Biochemist: What surface of the target does this binder cover?

Structural biologist: It lies across a helical face that mixes hydrophobic and charged side chains, and extends onto neighboring strands and loops rich in aromatic residues and valines. The target is a putative pterin-4-alpha-carbinolamine dehydratase from Actinomycetota.

Biochemist: Here is the target sequence: MHHFNSGWFNVNVTSVGEEENGGGTTLAGWAEDAAGLHRDFQFSDFTTAWRFMGLVATAAERTDHHPDWSNSYNQVSITLISHDVGKVTGRDRRLAALIDEIHHTVSVEDR

And here is the starting design, an 89-residue minibinder: MDQLDLELKIMTIARIAVEQAKNEEMRRELKRVRRTAMFYLFTPGKSSEDLYKELKRMAKEEKNPNVKEVLEILISILKEYLEEQAAAQ

Modelled complex:
């Protein structure tokens, strides 16, 4: 276990990516119901939305866990559910968190 | 640790490092580290091992000790993951 405290950078490496959602919501910006975890994303243009989708597609393919999703111009709608068990699992929640990190990186790069 | 956990951990740490950067030059360098991680993790034909090699090259050339520290953290996580994958073969 590593706890880094260099005076400017403070993160517990062991707990990153392993933390469950606490405080009552699964993930900020995602809505959970019987059909899955849902989030809509909006981008500045189609090119940015398409780049985002390509990154997510690579992540999905490498983890063999693919979203149900659609795209309309600059909007991407994503639903995550583990179809093999018919419900949202930890794998869905971790993929949702990764999609959020990809989204943050894509969006911040343009500012 | 599986690949999804690795990718999430790498991207989360890189984001936190950018957010905690103390000045614009450092933030710019850490944004480059985050873009590099995203490129290698999510570009077809690139692998976690490719990212490990690239981060080691970057750390070797890095003159800012704070940026180097972040690179070394990411390298350590990748090394652990790659060793686990080799042992599980």
């Amino acid at each position: 276990m590593h706890h880094f405290n260099s005076g400017w950078f403070n993160v517990n490496v062991t707990s990153v990516g392993e933390e469950e959602n606490g405080g009552g919501t699964t993930l900020a910006g995602w809505a959970e119901d019987a059909a899955g975890l849902h989030r809509d994303f909006q981008f500045s243009d189609f090119t940015t939305a398409w780049r985002f989708m390509g990154l997510v597609a690579t992540a999905a393919e490498r983890t063999d866990h693919h979203p149900d999703w659609s795209n309309s111009y600059n909007q991407v709608s994503i639903t995550l559910i583990s179809h093999d068990v018919g419900k949202v699992t930890g794998r869905d929640r971790r993929l949702a968190a990764l999609i959020d990190e990809i989204h943050h990186t894509v969006s911040v790069e343009d500012r | 640790m599986d690949q999804l956990d690795l990718e999430l951990k790498i991207m989360t740490i890189a984001r936190i490092a950018v957010e905690q950067a103390k000045n614009e030059e450092m933030r710019r360098e850490l944004k480059r580290v985050r873009r590099t991680a995203m490129f290698y993790l999510f570009t077809p034909g690139k692998s976690s091992e490719d990212l490990y090699k690239e981060l080691k090259r970057m750390a070797k050339e890095e003159k800012n000790p704070n940026v180097k520290e972040v690179l070394e953290i990411l390298i350590s996580i990748l090394k652990e993951y790659l060793e686990e994958q080799a042992a599980a073969q």

Structural biologist: None of these binders has been made or assayed, so structures and outcomes alike are predictions. Each mutant is compared with the template, meaning the best design so far.

Biochemist: What does Met38Gln, in the binder's second helix, do?

Structural biologist: The modelled interaction stays about the same, so the template keeps methionine. Met38 rests against target Leu55, Thr105 and Val106. Glutamine loses Val106 but adds a hydrogen bond to Thr105, which may compensate.

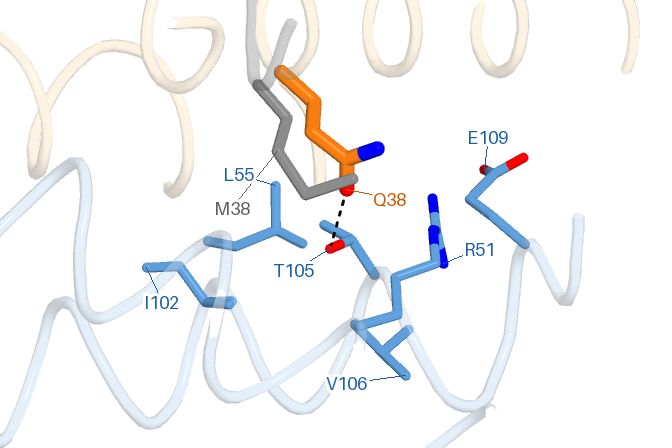
Met38Gln, with the old side chain in gray, the new one in orange, and target residues including Leu55, Thr105 and Val106 in blue. The close-ups each come from a single predicted structure, whose polar contacts are dashed; the description keeps to bonds found in a majority of the models.

Biochemist: And Leu4Tyr, in the binder's first helix?

Structural biologist: That makes the modelled interaction much weaker. Both side chains touch target Thr63, Arg94, Leu95 and Leu98, so the contacts alone don't explain it. Possibly a site that accommodates leucine is a poor fit for a larger, rigid ring with a polar tip.

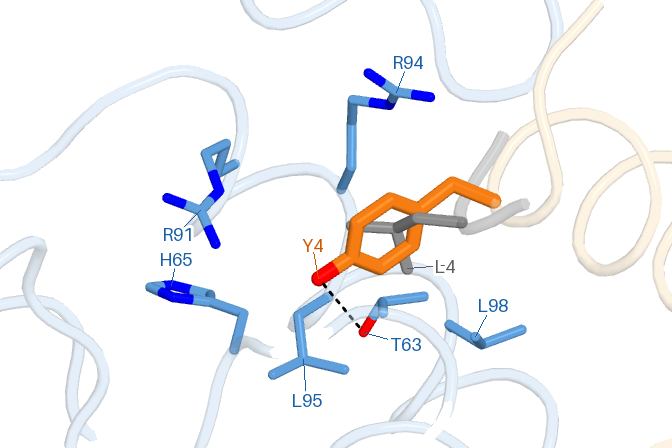
Leu4Tyr among target Thr63, Arg94, Leu95 and Leu98.

Biochemist: How about Gln20Pro, at the far end of that helix?

Structural biologist: The modelled interaction is essentially unchanged, and glutamine stays. Proline still meets target Trp8 but cannot reproduce glutamine's hydrogen bond to the Asn10 backbone. Binder Lys9 gains hydrogen bonds to the target backbone at Val13 and Thr14, perhaps offsetting that loss.

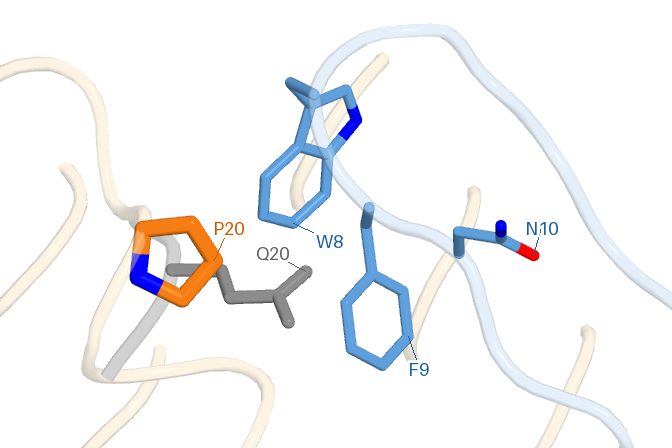
Gln20Pro beside target Trp8, Phe9 and Asn10.

Biochemist: What happens with Arg15Ser, also in the first helix?

Structural biologist: The modelled interaction gets weaker. Arginine lies along target Glu101 and His104 and forms a salt bridge with Glu101. Serine manages a hydrogen bond to that glutamate, but this apparently cannot replace arginine's charge and reach.

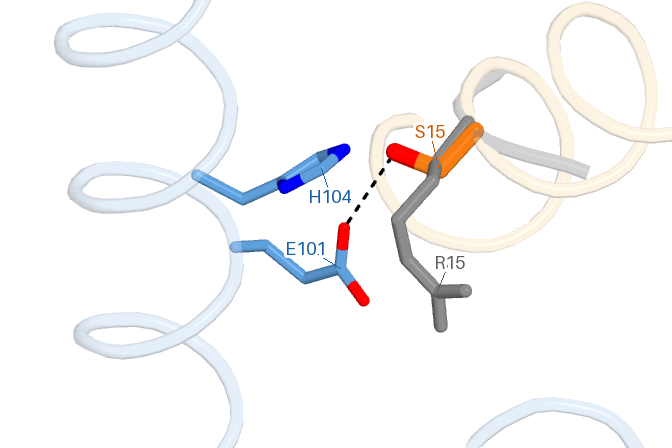
Arg15Ser with target Glu101 and His104.

Biochemist: What about Leu41Tyr, late in the binder's second helix?

Structural biologist: This mutant has a weaker modelled interaction. Either residue bonds to target Arg62 through its backbone. However, binder Thr43 loses its backbone hydrogen bond to Arg62, and binder Met38 leaves target Val106. New salt bridges appear elsewhere, but the ring may disturb the local fit more than they help.

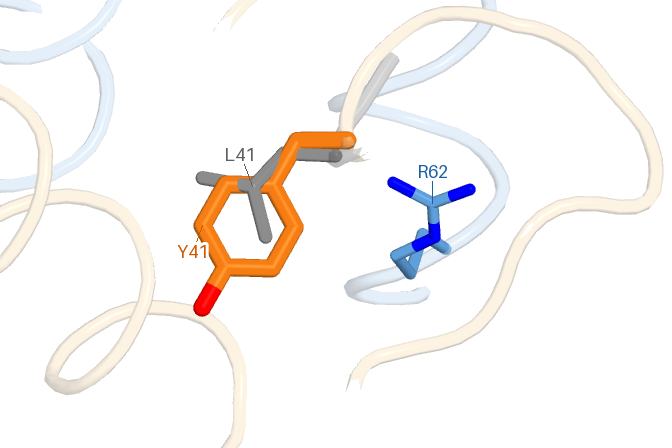
Leu41Tyr near target Arg62.

Biochemist: And the neighboring change, Phe42Asn?

Structural biologist: The modelled interaction becomes far weaker. Phenylalanine nestles among target Leu55, Thr58, Ala59, Leu98 and Ile102, with a backbone hydrogen bond to Thr58. Asparagine only touches Thr58, without that bond. A small polar amide probably leaves this hydrophobic pocket unfilled.

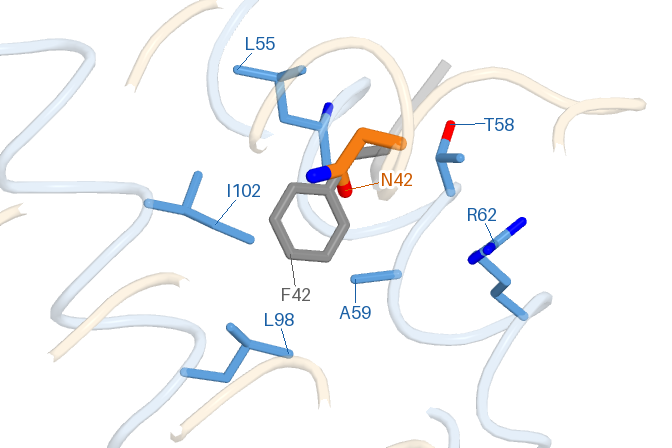
Phe42Asn among target Leu55, Thr58, Ala59, Leu98 and Ile102.

Biochemist: Back in the binder's first helix, how does Arg15Met fare?

Structural biologist: It gives a much weaker modelled interaction. The prediction cannot place this mutant reliably on the target, so its contacts are unknown. Methionine is long but uncharged, and together with the serine result, that suggests the salt bridge to target Glu101 matters.

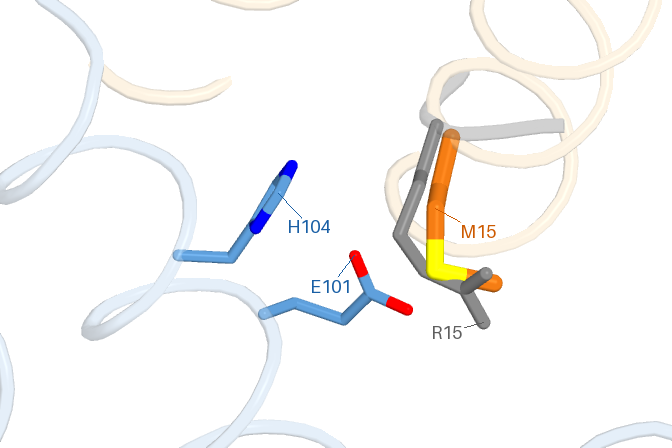
Arg15Met with target Glu101 and His104.

Biochemist: What comes of Asp2Tyr, in the loop at the binder's N terminus?

Structural biologist: The modelled interaction weakens. Aspartate makes a salt bridge with target Arg94, whereas tyrosine finds no lasting partner. Some contacts appear elsewhere, including binder Lys31 against target Val108, but losing the charge pair seems to outweigh them.

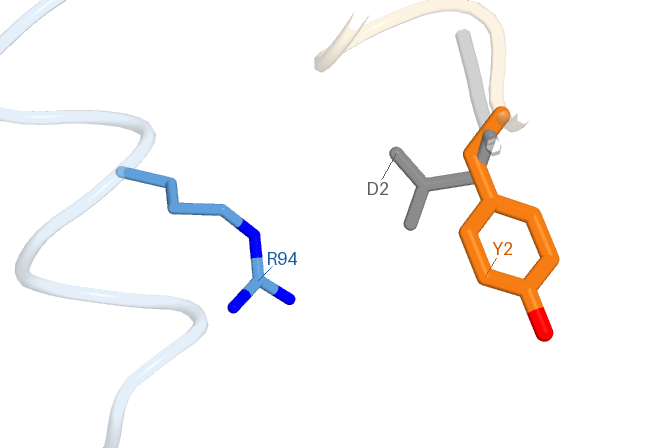
Asp2Tyr near target Arg94.

Biochemist: And Leu41Ile, in the binder's second helix?

Structural biologist: The modelled interaction comes out far weaker. The backbone hydrogen bond to target Arg62 survives, but other contacts rearrange. Binder Glu7 trades packing against target Leu98 for a salt bridge to Arg62, binder Arg34 trades target Thr105 for a salt bridge to Glu109, and binder Met38 loses target Val106. Isoleucine branches close to the backbone, which may alter how this helix sits.

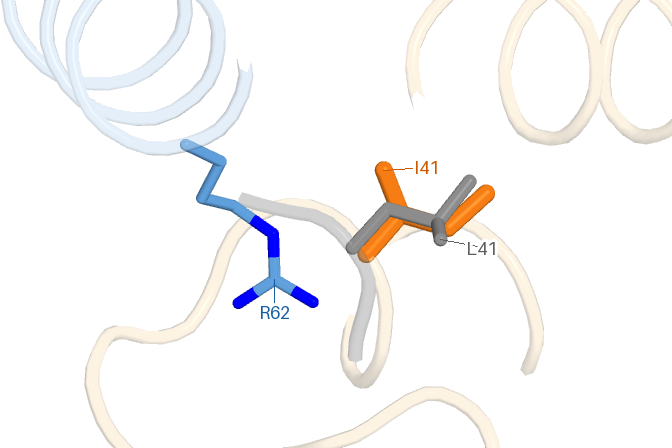
Leu41Ile near target Arg62.

Biochemist: What does Met38Val do in that same helix?

Structural biologist: The modelled interaction gets stronger, and this mutant becomes the template. Valine keeps methionine's contacts with target Leu55 and Thr105 and gives up Val106. Binder Arg34 gains a salt bridge to target Asp110, while binder Arg35 leaves target Glu109. A compact, less flexible side chain may settle more easily here, though the contacts don't establish the cause.

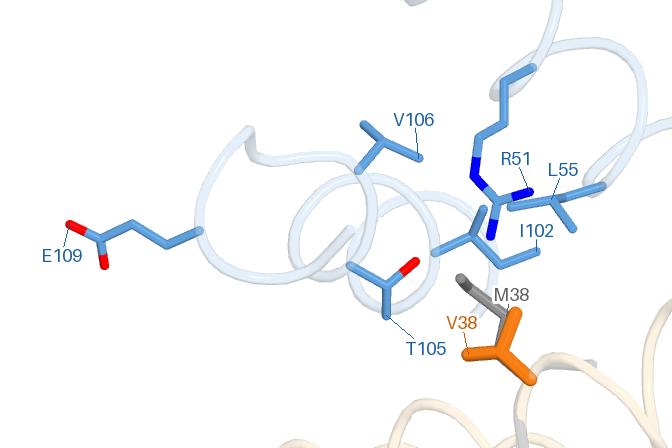
Met38Val with target Leu55, Thr105, Val106 and Glu109.

Biochemist: With Val38 in place, what about Lys9Ile in the binder's first helix?

Structural biologist: There is little difference in the modelled interaction, so lysine remains. In this template it touches target Val16, whereas isoleucine touches Val13. Exchanging one valine neighbor for another looks like an even trade.

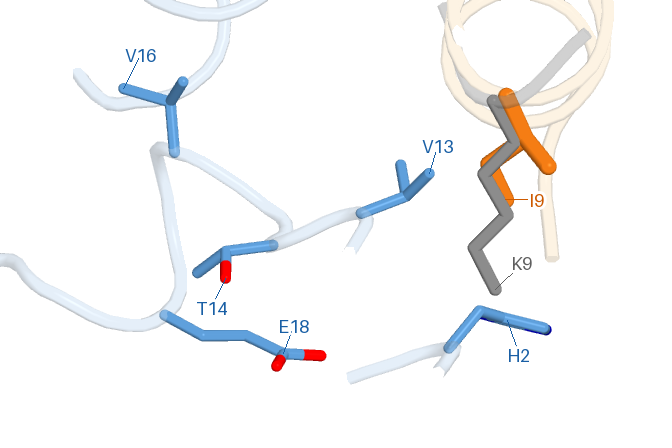
Lys9Ile beside target Val13, Thr14 and Val16.

Biochemist: How does Leu41Ile behave on this template?

Structural biologist: It weakens the modelled interaction again. Its own backbone still bonds to target Arg62, but that of binder Tyr40 no longer does. Binder Glu7 also loses target Leu98, and binder Val38 loses target Leu55. Since tyrosine and isoleucine both preserve the direct bond, leucine probably contributes indirectly, by positioning its surroundings.

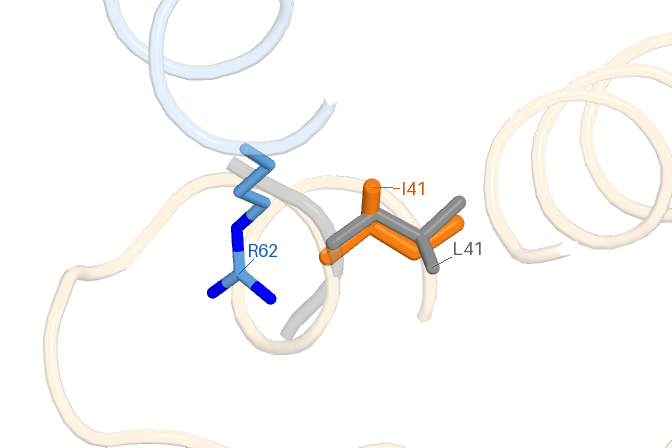
Leu41Ile and target Arg62.

Biochemist: What about Glu69Ser, in the binder's fourth helix?

Structural biologist: The modelled interaction holds roughly steady, and the change is not kept. Glutamate hydrogen-bonds to target Ser6, while the shorter serine only grazes Ser6 and Trp8. That bond appears to add little, perhaps because water can satisfy the same groups.

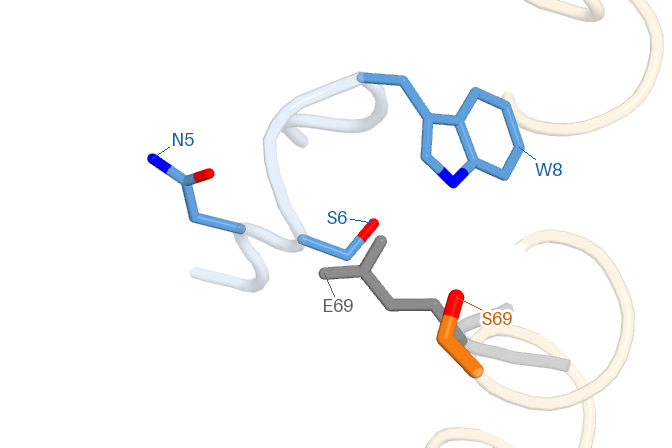
Glu69Ser near target Asn5, Ser6 and Trp8.

Biochemist: And Phe42Met, in the binder's second helix?

Structural biologist: A weaker modelled interaction results. Methionine still reaches target Leu55, Ala59, Leu98 and Ile102 and keeps the backbone bond to Thr58, but no longer packs against that threonine. Binder Tyr40 and Thr43 lose their backbone bonds to target Arg62. Hydrophobicity alone seems insufficient, and the ring's broad, rigid shape may help seat this segment.

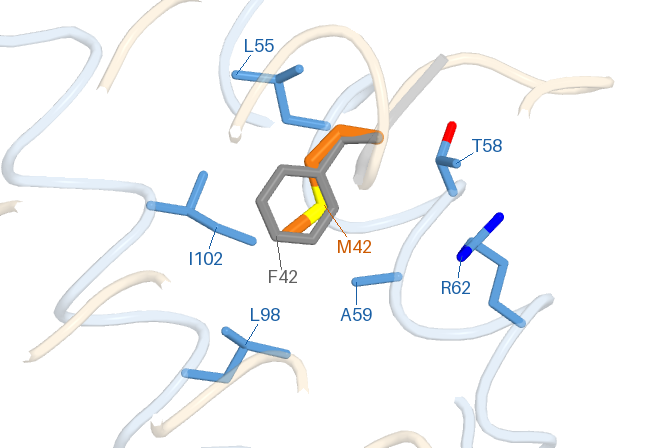
Phe42Met among target Leu55, Thr58, Ala59, Arg62, Leu98 and Ile102.

Biochemist: What is the effect of Ile13Met, in the binder's first helix?

Structural biologist: It leaves the modelled interaction about where it was, so isoleucine stays. Both residues contact target Phe9 and Val13, and methionine also reaches Val11. Meanwhile, binder Leu30 loses target Trp8. This patch seems to accept either hydrophobic shape.

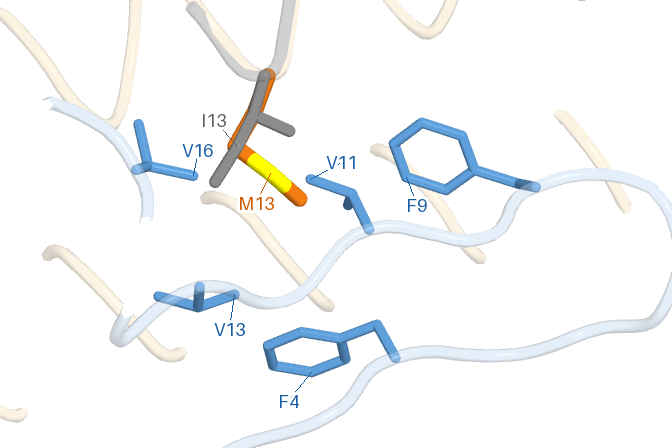
Ile13Met with target Phe9, Val11 and Val13.

Biochemist: And Glu7Met, earlier in that helix?

Structural biologist: The modelled interaction grows stronger, making this mutant the template. Glutamate lies against target Leu98, and methionine keeps that contact while adding Ala59. Binder Gln3 now meets target Arg62, although binder Arg34 loses target Thr105 and Asp110, and binder Val38 loses target Leu55. The likely benefit is replacing a charge with a nonpolar chain beside a hydrophobic patch.

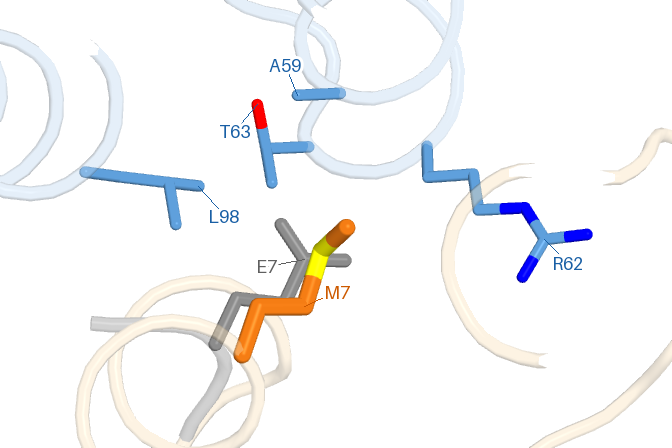
Glu7Met among target Ala59, Arg62, Thr63 and Leu98.

Biochemist: Which design is best overall?

Structural biologist: The one carrying Met38Val and Glu7Met, whose modelled interaction is much stronger than the starting design's. Its interface is predicted with confidence, and its sequence is: MDQLDLMLKIMTIARIAVEQAKNEEMRRELKRVRRTAVFYLFTPGKSSEDLYKELKRMAKEEKNPNVKEVLEILISILKEYLEEQAAAQ

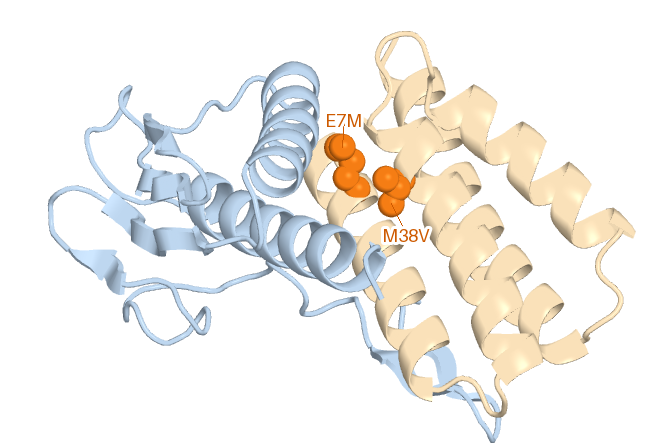
The whole final complex, with the target in pale blue, the binder in pale orange, and the side chains from Glu7Met and Met38Val as orange spheres.

Biochemist: So what does this target want from a binder?

Structural biologist: The predictions favor well-fitted nonpolar side chains over the helical patch around target Leu55, Ala59, Leu98 and Ile102. On the binder, that means phenylalanine at 42, leucine at 4, methionine at 7 and a compact valine at 38. Beside that patch they favor complementary charges, with binder Arg15 facing target Glu101 and binder Asp2 facing target Arg94. They also prefer leucine at binder position 41, in the stretch whose backbone bonds to target Arg62.

On the strands, binder Ile16, Asn66, Val70 and Ile73 help cover target Trp8 and Phe9, though no mutant probes them. Binder positions 9, 13, 20 and 69 each tolerate the change tried, without clear gain. The predictions argue against removing the charges at binder positions 2 and 15, putting tyrosine at 4, replacing the ring at 42 with a polar or flexible chain, and exchanging Leu41 for tyrosine or even its isomer, isoleucine.